Antibody Fv design against a type VI secretion protein

The site on this type VI secretion protein poses a problem of mixed chemistry. Its helices display aliphatic side chains among basic ones, and the adjoining loops add arginines, carboxylates, hydrophobic groups and backbone. An antibody has to cover the nonpolar patches while compensating every polar group it takes out of water.

Target sequence: MVDKDILKKRLEAANFISNNGRVLRTINVLRYKYSELKSVESVVAMDGVEKWEFLDCVNYLTEERYIRLRDIATKNEVLELSQDVNYRNLEAKLTSKGIKLLARGIIDDMVEV

Starting Fv: VH: QVQLQQSGAELVKPGASVKLSCKASGYTFTKYFIYWVKQRPGQGLEWIGEINPSNLKTNFNEKFKSKATLTVDKSSSTAYMQLSSLTSEDSAVYYCTRMSGDGYWGQGTLVTVSA VL: DIQMTQSPASLSVSVGETVTITCRASENIYFYLAWYQQKQGKSPQLLVYAADILDDGVPSRFSGSGSGTQYSLKINSLQSEDFGSYYCQHNGRKTNTFGGGTKLEIK

Predicted structure:
């Protein structure tokens, strides 16, 4: 019997790499401005990115400092997603590191740019 | 200091193959794409393809898919491009480059295809 | 594939003038554009990447701008060392295309 759990994990890993790129490229559309996370989510959802996949990408991209997050209302920087933070209240902008990654000036094998 | 040192000029006959090298130094080889660019005498720049030295994935200009093969040797931090079935149209200077963002270029390798 | 149309093909201008070189993409390229300078007999050198980010060591008289399908390189107060050929490059995720080039000649 083929191990379905192994196949599922390989597909999810491949999707993660592709979805990181989708999220990062979507934020790049308005490079000089913050993009609301709910708007970015809506755009990538057209490509089949589910909510849990989107949040996984946002967490990775924030942790690696390719994007920075802030609260829409207060403009306070948010360093990570947490259960106490409603991501629908956040907006994201590319960092200089994120711009360099998209311009293919550095390699991250977890992000298909 | 970042350096891309390319192999020397090649004089080859039509129908032969040639393998060009590009030795990288002064940086972590696997952190940057290596790109290959063609320039015929008096002509513009033409992108051939790229290789990710970390995962060995390649991407090519469709025009060059059957012409060029890209490989790397991680242990020597060297990228290679093999050109096959050479014709006079392949006579050019060939550059390797680390790409935009930190654009370092090799000095170029002249390939001359002559009967 | 994405086509890059660079204009003008050549310019003859005096030292101290301001020049603008343009590239038009056949579709939105989302700032995936670089500018290079190539002097006669030399390798190309990066000037601008990501549409408007000046590479380290490039004089501030160079600037890039643009969005969508249209991008420009501007050279203020042209110097004698600025003559040569200029190329735009789209370096997107699936395609990489140089523009046809602009030869800049100093009167």
């Amino acid at each position: 019997m083929v191990d379905k759990d192994i196949l599922k994990k390989r597909l999810e890993a491949a999707n993660f790499i592709s979805n990181n790129g989708r999220v990062l490229r979507t934020i790049n559309v308005l490079r000089y401005k913050y993009s609301e996370l709910k708007s970015v989510e809506s755009v990538v959802a057209m490509d089949g990115v589910e909510k849990w996949e989107f949040l996984d990408c946002v967490n990775y991209l924030t942790e690696e400092r390719y994007i920075r997050l802030r609260d829409i209302a207060t403009k306070n920087e948010v360093l990570e997603l947490s259960q106490d933070v409603n991501y629908r209240n956040l907006e994201a902008k590319l960092t200089s590191k994120g711009i360099k990654l998209l311009a293919r000036g550095i390699i991250d094998d977890m992000v298909e740019v | 200091q970042v350096q891309l040192q390319q192999s020397g000029a090649e004089l080859v006959k039509p129908g032969a193959s040639v393998k060009l090298s590009c030795k990288a130094s002064g940086y972590t080889f696997t952190k940057y794409f290596i790109y290959w660019v063609k320039q015929r005498p008096g002509q513009g720049l033409e992108w051939i393809g790229e290789i990710n030295p970390s995962n060995l994935k390649t991407n090519f200009n469709e025009k060059f898919k059957s012409k060029a093969t890209l490989t790397v040797d991680k242990s020597s931090s060297t990228a290679y491009m093999q050109l096959s079935s050479l014709t006079s149209e392949d006579s050019a200077v060939y550059y390797c480059t680390r790409m935009s963002g930190d654009g370092y270029w090799g000095q170029g390798t002249l390939v001359t295809v002559s009967a | 594939d994405i086509q890059m149309t660079q204009s003008p093909a050549s310019l003859s201008v005096s030292v101290g003038e301001t020049v603008t070189i343009t590239c038009r993409a056949s579709e939105n390229i989302y700032f995936y554009l670089a500018w290079y300078q190539q002097k006669q007999g030399k390798s190309p050198q990066l000037l601008v990447y990501a549409a408007d980010i000046l590479d380290d060591g490039v004089p501030s008289r160079f600037s890039g701008s643009g969005s969508g399908t249209q991008y420009s390189l501007k050279i203020n107060s042209l110097q004698s060392e600025d003559f040569g050929s200029y190329y735009c490059q789209h370096n997107g995720r699936k395609t990489n295309t140089f523009g046809g080039g602009t030869k800049l000649e100093i009167k």

All structures and binding outcomes here are predicted by computation, and none comes from an experiment. Antibody residues carry H: for the heavy chain or L: for the light chain, and residues without a prefix belong to the target. Numbering is sequential along each chain and follows no antibody convention. A script chooses the substitutions, and each design is compared with the parent sequence, meaning the strongest predicted binder up to that point.

In the starting model, the heavy chain holds the loop from Arg104 to Asp109. H:Glu50 forms a salt bridge with Arg104, H:Phe33 lies against Arg104 and Ile107, and H:Asn52 and H:Ser54 hydrogen-bond to Asp109. The light chain covers the stretch from Arg25 to Tyr32 and also reaches Leu102, Ala103, Arg104 and the C-terminal Val113.

1. L:Tyr49Arg leaves predicted binding essentially unchanged. This framework tyrosine only grazes Lys100 and Ala103, and the arginine finds no lasting partner, although nearby L:Tyr32 picks up a contact with Ala103. The ring probably contributes little, and a flexible cation at the rim can stay in water. The parent sequence is kept.

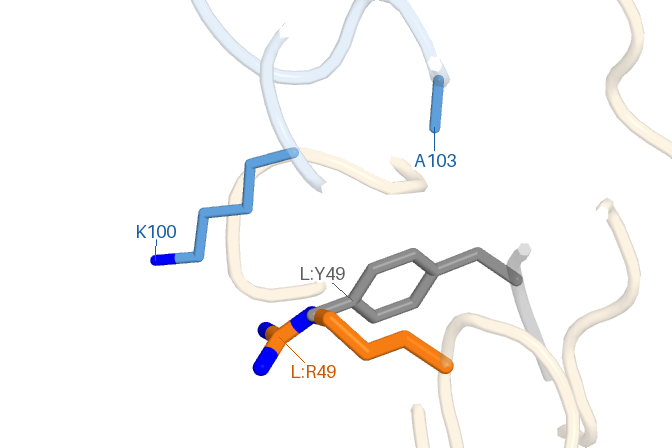
L:Tyr49Arg near Lys100 and Ala103, with the old side chain in gray, the new one in orange and target residues in blue. Throughout, dashed lines are the polar contacts of just the one model drawn; the text follows the consensus of the predictions, so the two can differ.

2. With L:Tyr30Leu, the modelled interaction is about as strong as before. In CDR-L1, the tyrosine rests against Val29 and makes a backbone hydrogen bond to Asn28. Leucine keeps that bond, which needs no particular side chain, but loses Val29, while L:Asn91 gains a hydrogen bond to Arg104. Either the Val29 contact is worth little or the new bond offsets it. The tyrosine stays.

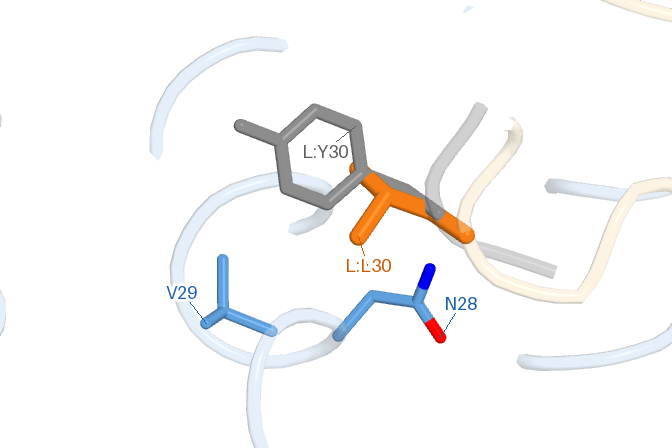
L:Tyr30Leu beside Asn28 and Val29.

3. H:Tyr35Ile + H:Asn52Glu is a far poorer predicted binder. The model cannot place this Fv reliably, so only the old contacts can guide us. H:Tyr35 in CDR-H1 brushes Arg104, and H:Asn52 in CDR-H2 sits against Ile107 while hydrogen-bonding to Asp109. Glutamate would put a negative charge beside that carboxylate, a plausible source of repulsion, but the isoleucine could also disturb the packing beneath the loops. Both substitutions are discarded.

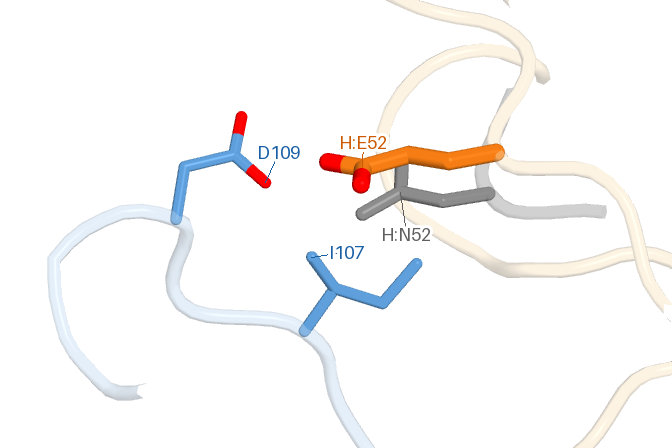
H:Asn52Glu, laid onto the parent's pose, with Ile107 and Asp109.

4. H:Asp102Asn is predicted to improve binding. Neither side chain at this CDR-H3 position holds a persistent contact with the target, and the new packing appears elsewhere, between L:Ile53 and Ile99. The contacts therefore offer little explanation. Exchanging a carboxylate for an amide of similar shape may alter the loop's conformation or lower the cost of shedding water. This design becomes the parent sequence.

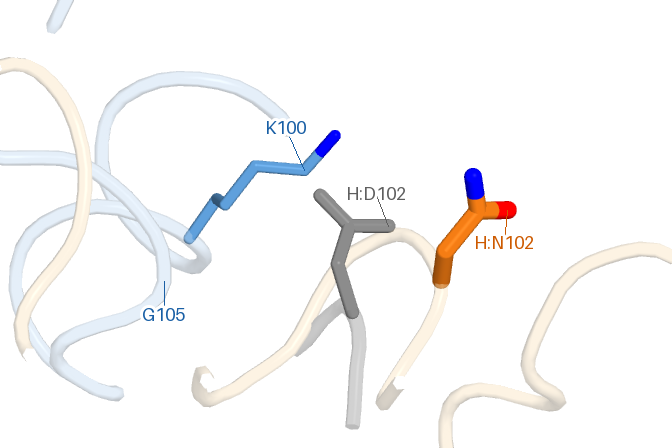
H:Asp102Asn with Lys100 and Gly105.

5. The modelled interaction gets weaker with H:Glu50Tyr + H:Asn52Lys. Both positions lie in CDR-H2. Tyrosine still touches Arg104 but cannot replace the glutamate's salt bridge, whereas lysine keeps the Ile107 contact and turns the hydrogen bond to Asp109 into a salt bridge. On the light chain, L:Asp52 gains a salt bridge with Arg31 and L:Gly92 a backbone hydrogen bond to Arg104, but L:Arg93 loses the salt bridge it makes with Glu112 in the parent. Leaving Arg104 without its counter-charge is a likely cost, though the substitutions are not tested separately. Neither is kept.

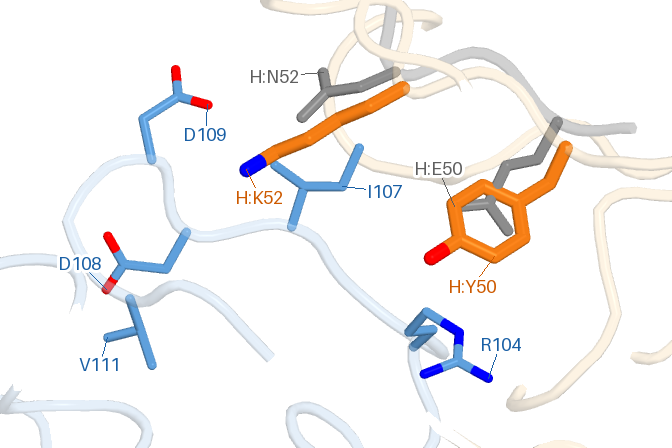
H:Glu50Tyr + H:Asn52Lys among Arg104, Ile107, Asp108 and Asp109.

6. L:Phe31Leu makes the Fv much less likely to bind, by the model. The phenylalanine in CDR-L1 lies against both Arg31 and the target's Tyr32, while leucine reaches only the arginine. The salt bridge from L:Arg93 to Glu112 also disappears. A flat ring suits guanidinium and aromatic neighbours, so I infer that a branched aliphatic group is a poor fit here despite being hydrophobic. Phenylalanine is retained.

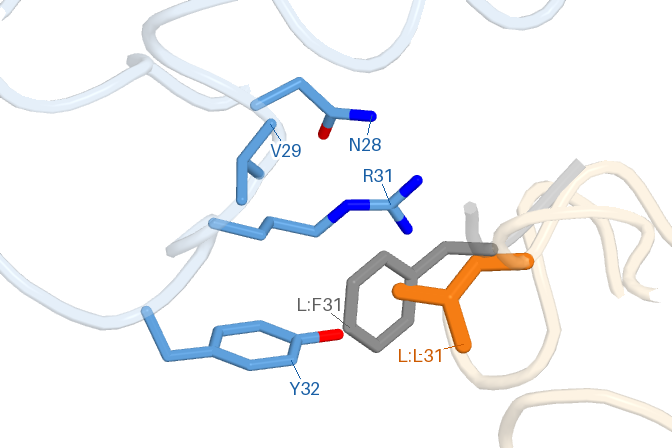
L:Phe31Leu with Asn28, Val29, Arg31 and Tyr32.

7. H:Thr30Asp has no appreciable effect on predicted binding. Threonine and aspartate alike only skim Ile107 from the edge of CDR-H1, where the added charge can presumably remain solvated. Elsewhere H:Tyr35 settles against Arg104, and L:Asn91 and L:Gly92 make backbone hydrogen bonds to it, without any net benefit. The parent sequence stands.

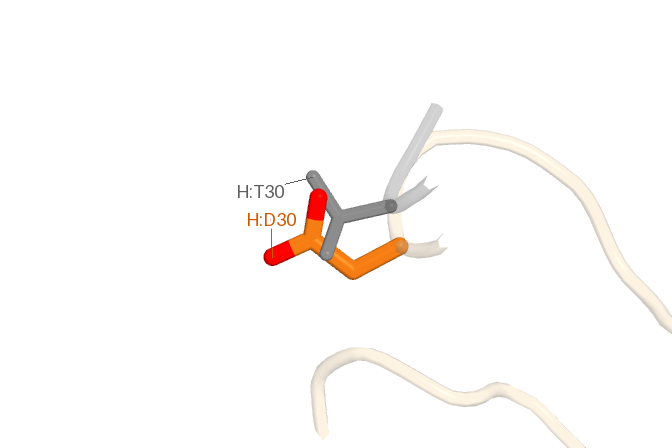
H:Thr30Asp, with no target residue near enough to be drawn.

8. L:Phe31Tyr + L:Tyr32Trp is predicted to impair binding severely. No dependable arrangement of the complex emerges, so the new contacts are unknown. In the parent, these CDR-L1 neighbours bridge two parts of the site, with L:Phe31 against Arg31 and Tyr32, and L:Tyr32 against Leu102. Enlarging both rings may crowd that junction, but this design alone cannot say which is responsible. The pair is dropped.

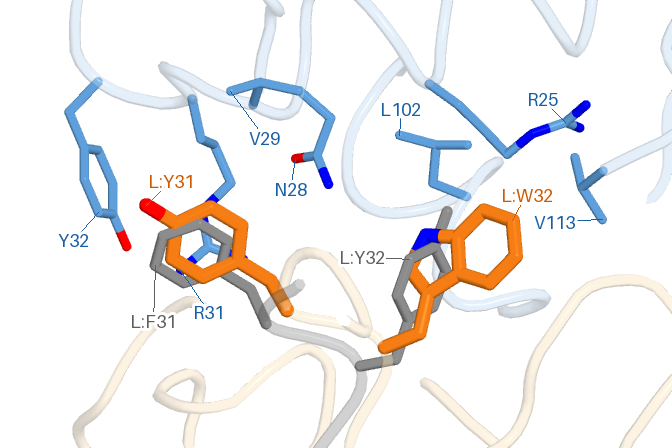
L:Phe31Tyr + L:Tyr32Trp with Asn28, Arg31, Tyr32 and Leu102.

9. L:Arg93His gives a better predicted binder. The CDR-L3 arginine forms a salt bridge with Glu112 and touches Val113, but it also lies against Arg25, bringing positive charges together. Histidine gives up the salt bridge, stays in contact with all of these residues, and hydrogen-bonds to Arg25 and the Val113 backbone. L:Asn91 and L:Gly92 also gain backbone hydrogen bonds to Arg104. A mostly neutral imidazole can both donate and accept hydrogen bonds, so it probably turns a repulsive neighbour into a partner. The histidine is carried forward.

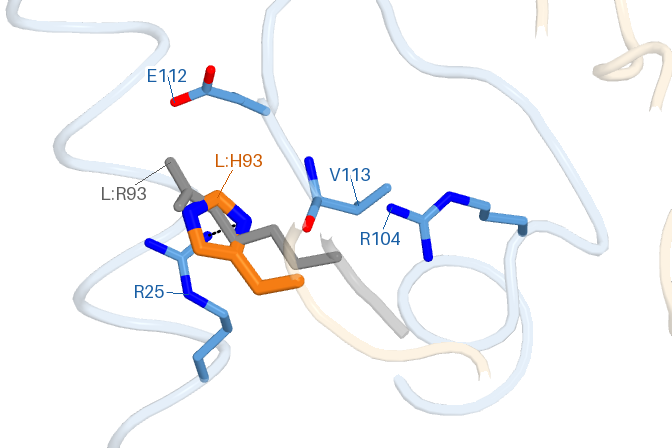
L:Arg93His among Arg25, Arg104, Glu112 and Val113.

10. The modelled interaction gets stronger with H:Tyr35His + L:Tyr32Met. At H:35, histidine is as marginal a neighbour of Arg104 as tyrosine. At L:32, methionine keeps the Leu102 contact and adds Ala103, while L:Asn91 trades its backbone hydrogen bond to Arg104 for a bond to the Ala103 backbone. A flexible nonpolar chain may follow this helical surface more closely than a rigid ring does, although the histidine could contribute indirectly and the credit cannot be divided. Both enter the parent sequence.

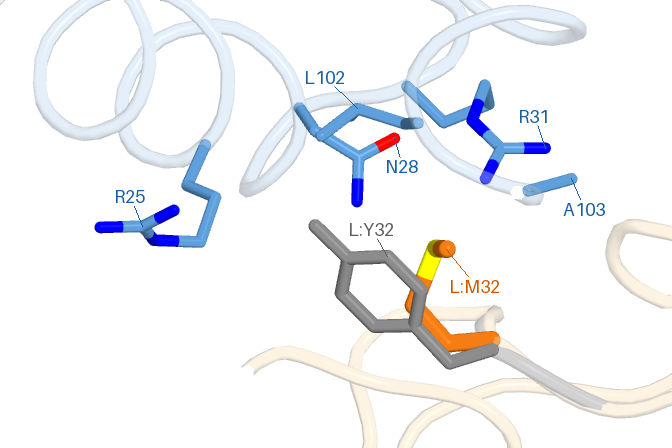
L:Tyr32Met with Asn28, Arg31, Leu102 and Ala103.

11. H:Ser100Gly neither boosts nor diminishes predicted binding to any clear degree. In the current parent, this CDR-H3 serine only brushes Ala103 and Gly105. Glycine makes a main-chain hydrogen bond with the Gly105 backbone, and H:Asn102 gains a bond to Lys100, but L:Asn91 lets go of Ala103. These changes may simply cancel, and glycine adds flexibility that has to be paid for. Serine remains.

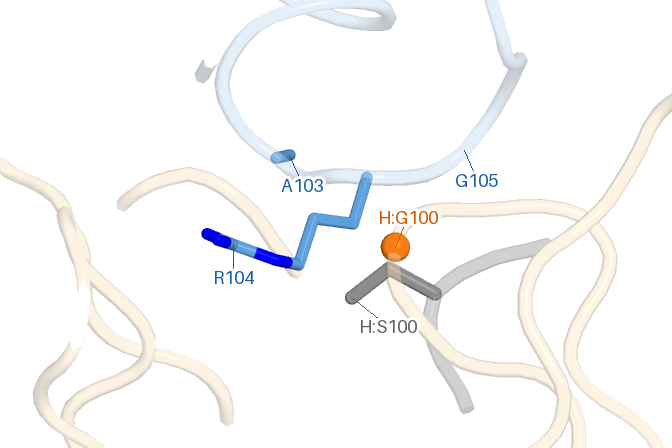
H:Ser100Gly beside Ala103, Arg104 and Gly105.

12. L:Met32Ala + L:Lys94Trp is predicted to diminish binding. Alanine is too short to maintain the contacts with Leu102 and Ala103. In CDR-L3, the lysine is only loosely associated with Arg104, Glu112 and Val113, and tryptophan merely grazes Glu112. New links from H:Ser100 to the Ala103 backbone, L:Asp52 to Arg31 and L:Ile53 to Ile99 do not compensate. Lost packing at L:32 is the simplest reading, although the tryptophan may carry its own cost. The parent sequence is unchanged.

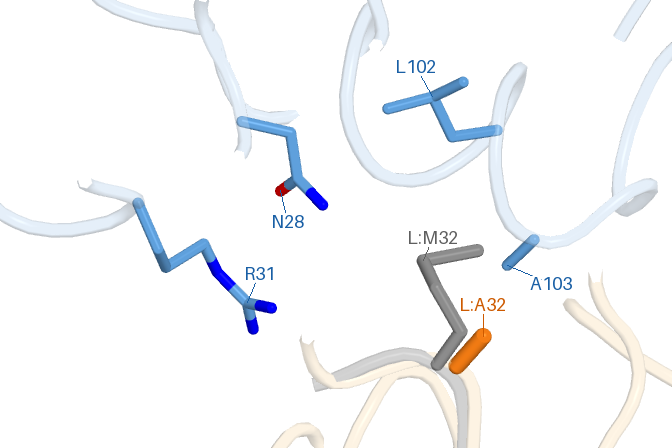
L:Met32Ala with Asn28, Arg31, Leu102 and Ala103.

13. H:Asn102Asp, which restores the starting residue, is a poorer predicted binder. The asparagine hardly meets Lys100, whereas the aspartate now forms a salt bridge with it. Meanwhile H:Asn55 in CDR-H2 loses its hydrogen bond and packing with Asp109. The ion pair may be too exposed to be worth much, or may shift the heavy chain away from Asp109. As in design 4, the model prefers the neutral amide, which is kept.

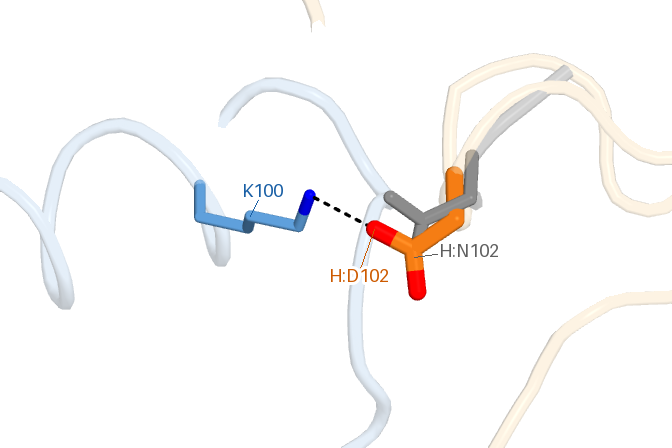
H:Asn102Asp next to Lys100.

14. L:Phe31Tyr leaves the Fv about as likely to bind, by the model. Tyrosine lies against Arg31 and Tyr32 just as phenylalanine does, and its hydroxyl adds no contact. Taken with design 6, this suggests that the aromatic ring is what matters. It also points to the tryptophan as the likelier problem in design 8, although the parent has changed since then. Phenylalanine stays in place.

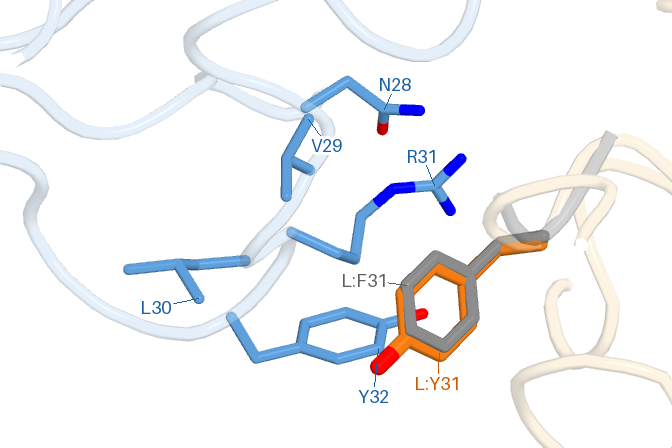
L:Phe31Tyr with Asn28, Val29, Arg31 and Tyr32.

15. With H:Gly101Asn + L:Tyr30Gln, the modelled interaction weakens. The CDR-H3 glycine sits at the fringe of Arg104 and Gly105, while asparagine leans against Lys100. Glutamine keeps the backbone hydrogen bond to Asn28 but loses Val29. Elsewhere L:Ile53 meets Ile99, and L:Asn91 switches from the Ala103 backbone to Arg104. Since leucine also loses Val29 without penalty in design 2, that loss is an unconvincing explanation. The loop may need glycine's freedom, or L:30 may prefer a hydrophobic group. Neither substitution is carried forward.

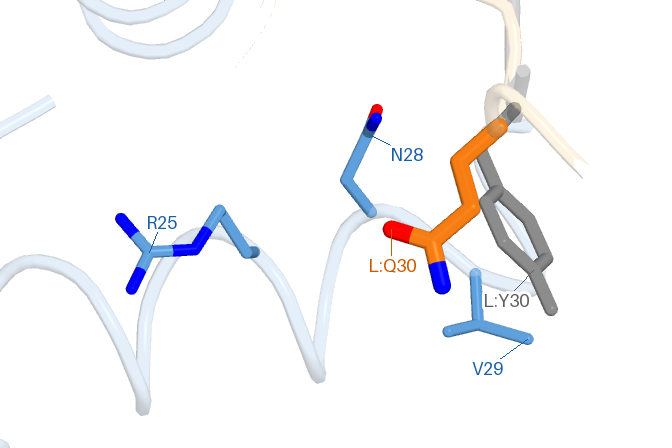
L:Tyr30Gln with Arg25, Asn28 and Val29.

16. H:Tyr32Arg makes little difference to predicted binding. Like the CDR-H1 tyrosine, arginine rests against Gly105, and it adds a hydrogen bond to that residue's backbone. H:Ser100 gains a bond to the Ala103 backbone as L:Asn91 loses its own. Such bonds probably replace ones made to water, leaving little net gain. The parent sequence is retained.

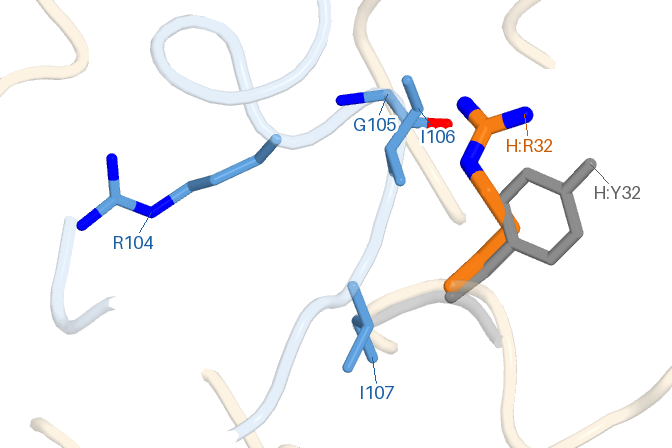
H:Tyr32Arg with Arg104, Gly105, Ile106 and Ile107.

The best design overall is design 10, which carries H:Tyr35His + H:Asp102Asn + L:Tyr32Met + L:Arg93His. It is a far better predicted binder than the starting Fv, and its interface is modelled with confidence.

Final Fv: VH: QVQLQQSGAELVKPGASVKLSCKASGYTFTKYFIHWVKQRPGQGLEWIGEINPSNLKTNFNEKFKSKATLTVDKSSSTAYMQLSSLTSEDSAVYYCTRMSGNGYWGQGTLVTVSA VL: DIQMTQSPASLSVSVGETVTITCRASENIYFMLAWYQQKQGKSPQLLVYAADILDDGVPSRFSGSGSGTQYSLKINSLQSEDFGSYYCQHNGHKTNTFGGGTKLEIK

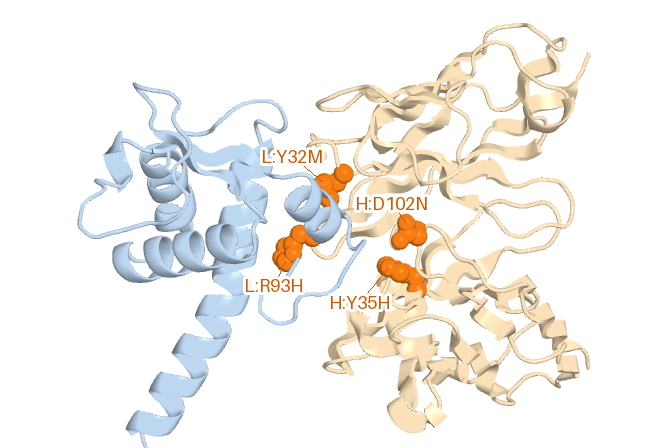
The final complex, with the target in pale blue, the Fv in pale orange and the side chains that differ from the start as orange spheres.

For this target, the predictions favor a heavy chain that complements the Arg104 to Asp109 loop. That means a carboxylate at H:50 for Arg104, and hydrogen-bond donors at H:52, H:54 and H:55 for Asp109. H:Phe33 against Arg104 and Ile107, and the backbone bond from H:Lys31 to Ile107, persist in the final model but are not tested. At H:102, a neutral amide is preferred even when an acid can reach Lys100.

On the light chain, the predictions favor phenylalanine or tyrosine at L:31 against Arg31 and Tyr32, and histidine over arginine at L:93 between Arg25 and the C-terminus. A medium-sized nonpolar side chain such as methionine appears to suit L:32, over Leu102 and Ala103. Leucine at L:31 is disfavored. So, on the less certain evidence of paired substitutions, are tryptophan or alanine at L:32, an acid at H:52, loss of the acid at H:50 and asparagine at H:101. The substitutions tried singly at H:30, H:32, H:100, L:30 and L:49 are tolerated but bring no predicted gain.